User: How does this 68-residue minibinder sit on its target, the beta-barrel domain-containing protein from Sesamum annotated as a retrovirus-related Pol polyprotein from transposon TNT 1-94-like?

Target sequence: MHVCADKSLFVSYQSISGRTVSMGNSSTAEVLGTGNEDLKFPLGRILSLKRVHHVPTVRRNIISGFAIVSEGYELAFKFNKVVIQQFGIFVSKGYLDDGLFKVRIENNNKTDVSDSIVLNVESSTL

Starting design: MEEELIRIASKYGGEPYSVEQVKRYLKALASAKSEEDFKKILRKIVKENPDVRKVLANLGIRIEPEDQ

Predicted complex (target, then binder):
């Protein structure tokens, strides 16, 4: 599943209650909403995510690799790198850092690298 | 989601792969400490499951470098 802490990244949003997700450290976190999200990359590239879970307490935003391939994206795994494409067109790439593939996004009013998003191929470990 | 993995594997004459098995393979590749280590892990996966590259490719997942 996709998980995002930042509500401002959602292009559609539905508030929910009574749902939790498991964190990788045996804790749980409350899901406040779900929605769609468009992640923007240089040169007008966009990664469109559906059914994103809004979890304000997550330490890192998370992209599910299996969820995006089910939406028609393609992943290429290399040593220390993953590339995301759609219909053979480059969308983004991520690099292995601290055991996670980190994908940098371009925030509309921020160019700060703090807006990195983790690509998780193990949906159950976050 | 698991049903689609099983359907694709059956179509190509291989044994069905579970989502968990695919996740374990990708996690092992992500844990590689060098390009040589990555290639070693990949060869072991392909030896264990010769159709894995074809199954993953039909899902939209590639692993590079490609074996010849």

Reply: Every structure and outcome here is computed, not measured in a lab. The binder's second helix lies against target Phe66, Phe77, Phe101 and Val121 to Ser123, while its third helix and the preceding loop cover target Phe79. Binder Gly60, Arg62 and Glu64 form backbone hydrogen bonds with the target strand carrying Leu75 and Phe77. This design is the first template, and each step is compared with the current one.

User: Would L26H+R62Y set this binder back?

Reply: Yes, predicted binding worsens sharply, leaving no reliable pose. Binder Leu26 rests against target Phe77 and Val121, a greasy patch that probably suits polar histidine poorly. Tyrosine also replaces Arg62 on the pairing strand, so either swap could be responsible.

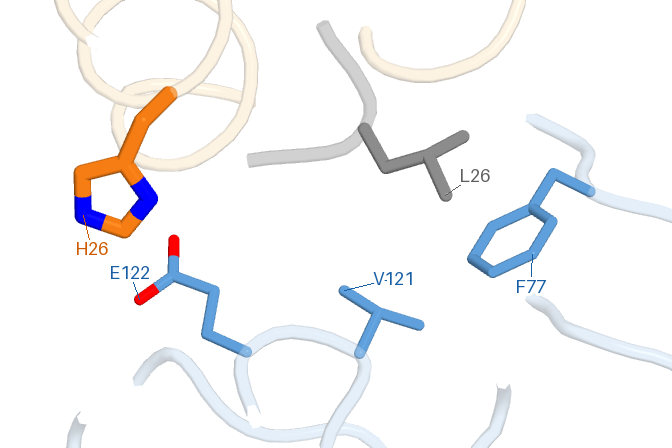
L26H on the earlier pose near target Phe77, Val121 and Glu122, with the old side chain gray, the new one orange and target residues blue. Here and below, any dashes link polar atoms that lie close in one sampled model; the text follows the consensus of the predictions, so the two can differ.

User: I only have budget for variants that improve binding. Does V22E+K27E qualify?

Reply: It doesn't; predicted binding drops steeply. Binder Val22 touches target Phe66, and binder Lys27 forms a salt bridge with target Glu122. The swaps would put one negative charge against an aromatic ring and another beside an acid, both plausibly costly.

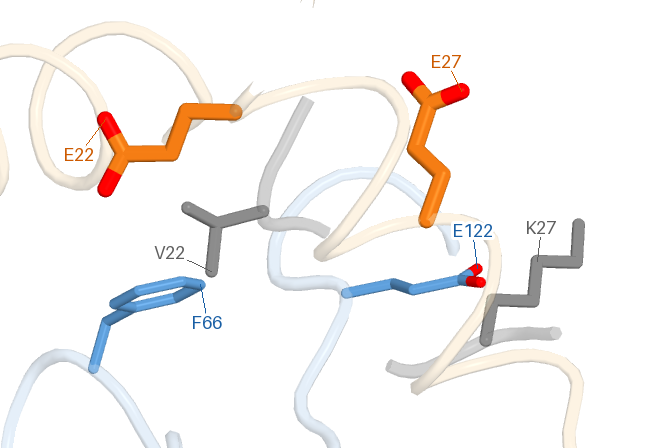
V22E+K27E on the earlier pose, with target Phe66 and Glu122.

User: What does K33M+I63R do to the strength of the complex?

Reply: It is predicted to weaken it greatly. Binder Lys33 only grazes target Phe79, and binder Ile63 only grazes target Phe77. Such light contacts don't explain a loss this large.

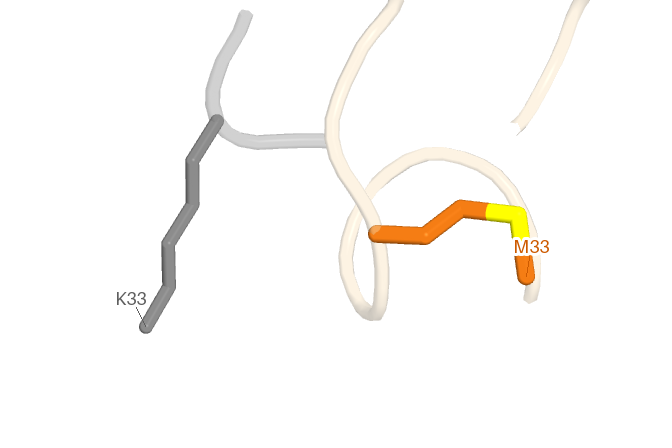
K33M on the earlier pose, with no target residue close enough to draw.

User: Would A32I+S34D+F38A outcompete the template?

Reply: No, it is expected to lose badly. Binder Ala32 and Phe38 both meet target Phe79, Ser34 brushes it, and Phe38 also contacts target Lys78. Removing the binder's ring may leave a hollow, though the bulkier isoleucine or new charge could contribute.

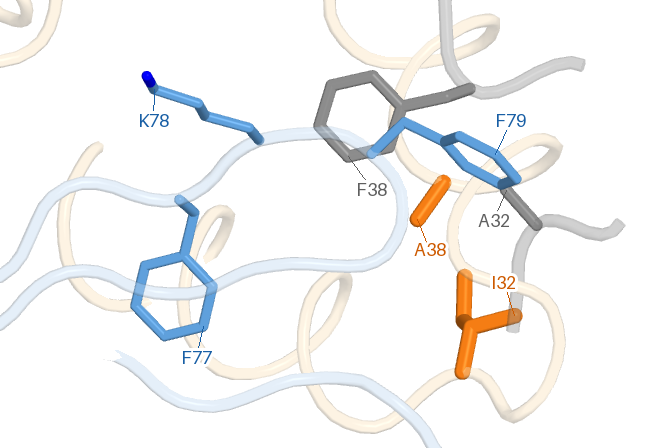
A32I+F38A on the earlier pose, with target Phe77, Lys78 and Phe79.

User: Would R62A be a gain or a loss?

Reply: A large predicted loss. Binder Arg62 lies against target Ala76 and bonds through its backbone to target Leu75 and Phe77. Alanine could still make those bonds, yet no dependable pose remains, so the side chain seems to matter, perhaps by covering the paired strands.

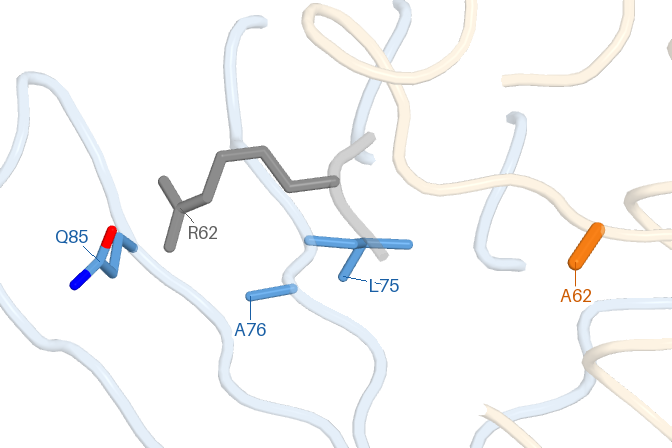
R62A on the earlier pose, with target Leu75, Ala76 and Gln85.

User: If F38L were made, would binding suffer?

Reply: Yes, severely, according to the prediction. Leucine keeps binder position 38 hydrophobic, but that is evidently not enough. The broad, flat ring of Phe38 probably fits against target Lys78 and Phe79 in a way a smaller, branched side chain cannot.

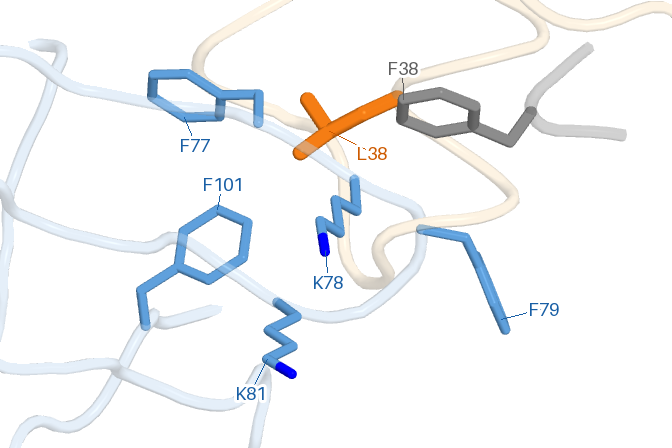
F38L on the earlier pose, with target Phe77, Lys78, Phe79, Lys81 and Phe101.

User: Would K33F+E64I be a step backward?

Reply: Yes, modelled binding is far worse. Binder Glu64 makes a backbone bond to target Phe77 and a salt bridge with target Lys78. Isoleucine cannot keep that charge pair, a likely cost, although the swap at Lys33, on the fringe of target Phe79, may share the blame.

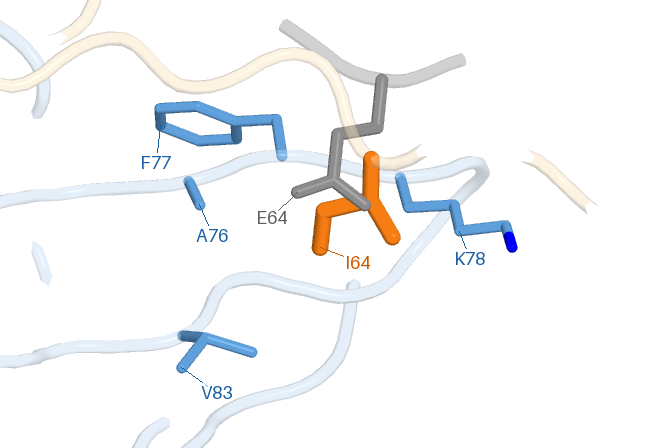
E64I with target Ala76, Phe77, Lys78 and Val83.

User: Does K23S earn a place in my budget?

Reply: It does; predicted binding goes up. Binder Lys23 touches target Phe66 and hydrogen-bonds to target Ser123. Serine keeps the Phe66 contact, nestles against target Glu122 and Ser123, and bonds to the backbone of Val121 and Ser123. Binder Val19 now reaches Ser123 too. A short polar side chain seems to let this target loop settle closer. This becomes the template.

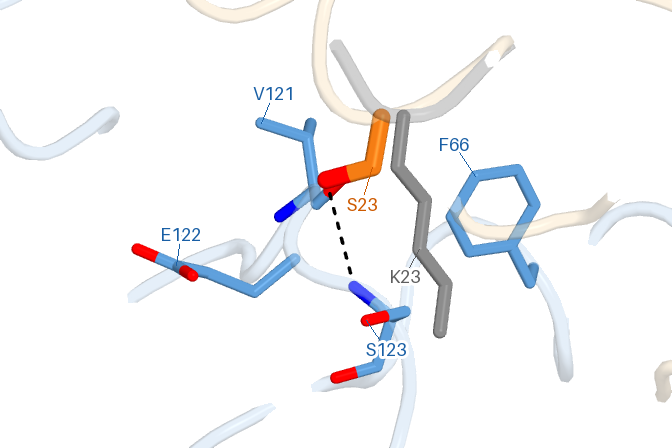
K23S with target Phe66, Val121, Glu122 and Ser123.

User: How does E15K+V19I+L42Y affect the strength of the complex?

Reply: It is predicted to strengthen it. Binder Ile19 meets target Phe66 and Ser123 as valine did, perhaps filling the space better, and binder Met1 gains a contact with target Ser70. Positions 15 and 42 make no lasting target contact before or after. No swap can be credited alone, and all three join the template.

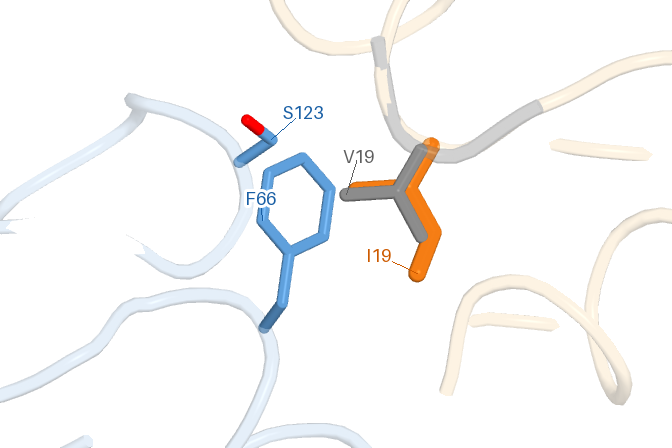
V19I with target Phe66 and Ser123.

User: Would V22D+S23A+E35S beat the template for the target?

Reply: No, it is expected to fall far behind. Aspartate at binder position 22 would bring charge against target Phe66, alanine removes the hydroxyl of Ser23 near target Val121, and serine shortens Glu35, which leans on target Phe79. Any of these could matter.

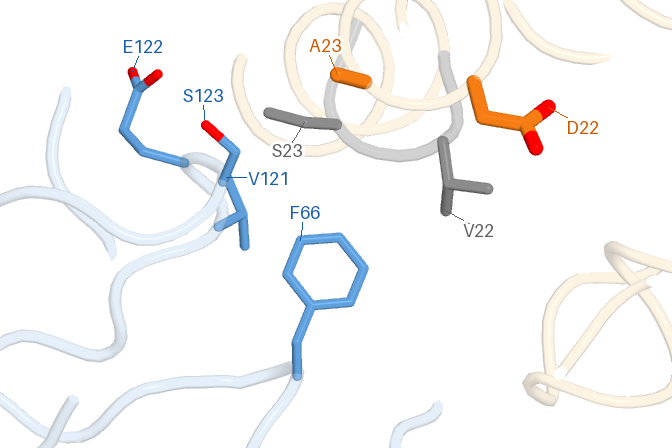
V22D+S23A on the earlier pose, with target Phe66, Val121, Glu122 and Ser123.

User: Is A9I+A30I+D37E a gain or a loss?

Reply: Neither, in the prediction. Binder Ile30 keeps alanine's contacts with target Leu96 and Phe101 and adds Val121, while binder Met1 loses target Ser70. Positions 9 and 37 stay off the interface. The template is unchanged.

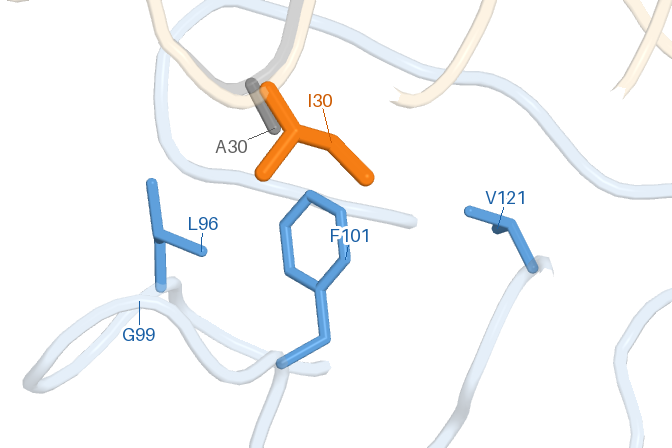
A30I with target Leu96, Gly99, Phe101 and Val121.

User: Would binding suffer with S23E+E35M?

Reply: Yes, computed binding suffers heavily. Glutamate would replace the snug binder Ser23 with a longer, negative side chain beside target Glu122. Methionine also changes the residue against target Phe79, so the cause is unresolved.

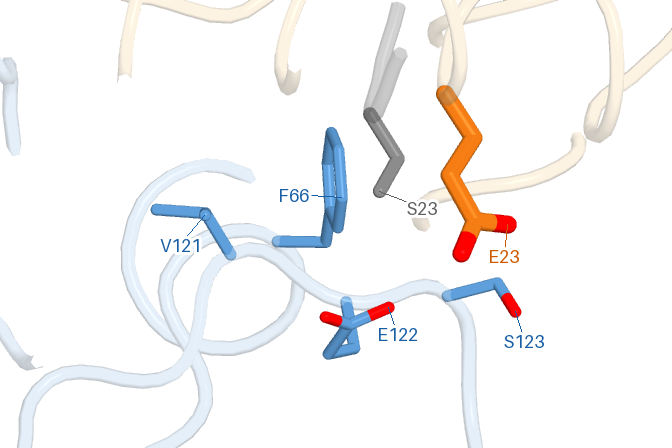
S23E on the earlier pose, with target Phe66, Val121, Glu122 and Ser123.

User: Would Q21A+A30I+E35M move the binder backward?

Reply: Yes, a long way, in the prediction. Binder Gln21 has no regular target contact, and A30I was tolerated earlier. Suspicion falls on losing binder Glu35 beside target Phe79, as all three variants changing it have fared badly, though none changes it alone.

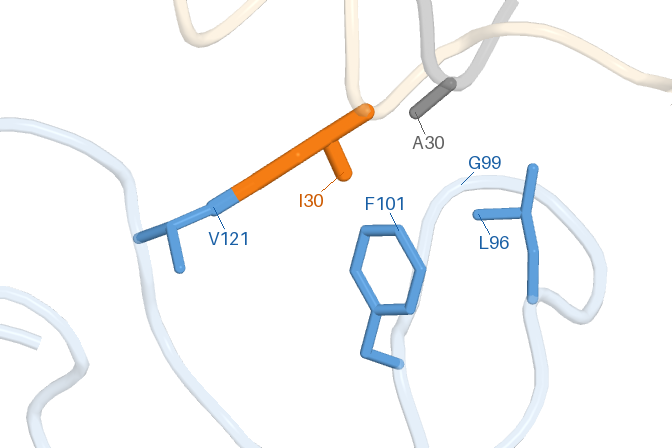
A30I with target Leu96, Gly99, Phe101 and Val121.

User: Does A30I alone qualify for my budget?

Reply: It doesn't; predicted binding is about flat. The isoleucine again adds target Val121 to its contacts with Leu96 and Phe101. There appears to be room here, but filling it brings no clear benefit, so the template keeps Ala30.

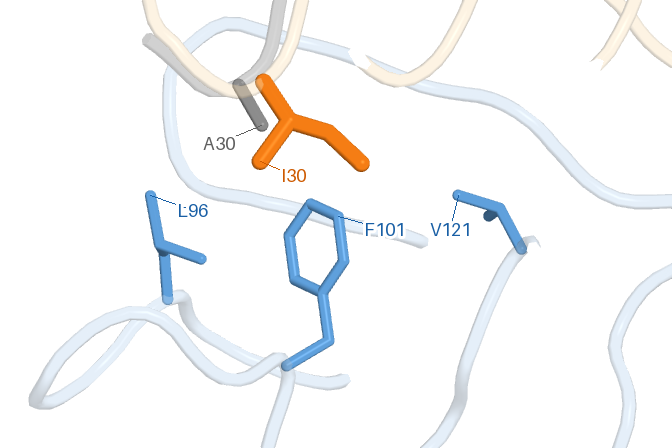
A30I with target Leu96, Phe101 and Val121.

User: What does F38M+E64S do to the complex?

Reply: It weakens it drastically in the model. The binder gives up both the ring against target Lys78 and Phe79 and the salt bridge to Lys78. That fits the earlier losses at these positions, without separating their effects.

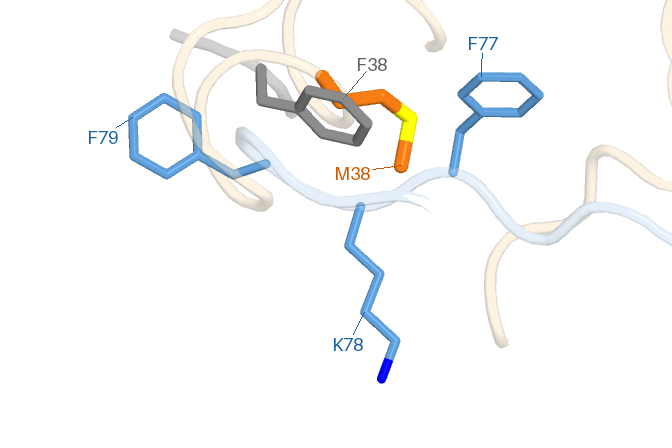
F38M on the earlier pose, with target Phe77, Lys78 and Phe79.

User: Would M1S+L5A outcompete the template?

Reply: Yes, the prediction suggests it would, making it the template. Binder Met1 touches target Phe66 and Ser70, whereas serine has no persistent contact, and position 5 has none either way. The contacts don't explain this gain.

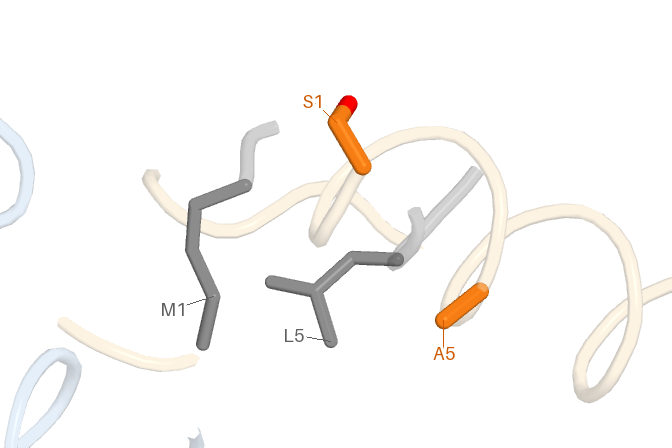
M1S+L5A, with the old binder laid onto the new pose and no target residue close enough to draw.

User: Which design is best overall?

Reply: The one carrying M1S+L5A+E15K+V19I+K23S+L42Y. It is predicted to bind far better than the start, with a confidently modelled interface in which binder Arg62 also hydrogen-bonds to target Gln85.

Final design: SEEEAIRIASKYGGKPYSIEQVSRYLKALASAKSEEDFKKIYRKIVKENPDVRKVLANLGIRIEPEDQ

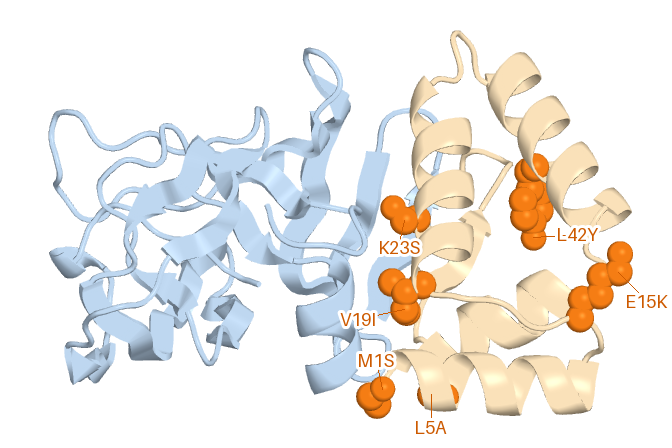
The final complex, target pale blue and binder pale orange, with side chains that differ from the start as orange spheres.

User: So what does this target want from a binder?

Reply: The predictions favor hydrophobic side chains at binder positions 19, 22 and 26, against target Phe66, Phe77 and Val121, and a small polar serine at 23 beside the Val121 backbone. Position 30 accepts alanine or isoleucine. They also favor a strand paired with target Leu75 and Phe77, flanking salt bridges from binder Lys27 to target Glu122 and binder Glu64 to target Lys78, and binder Phe38 and probably Glu35 against target Phe79.

The clearest things to avoid are trimming Arg62 and giving up the Phe38 ring, each costly in a single swap. Acids facing target Phe66 or Glu122 also look unfavorable, though that evidence comes only from combined swaps.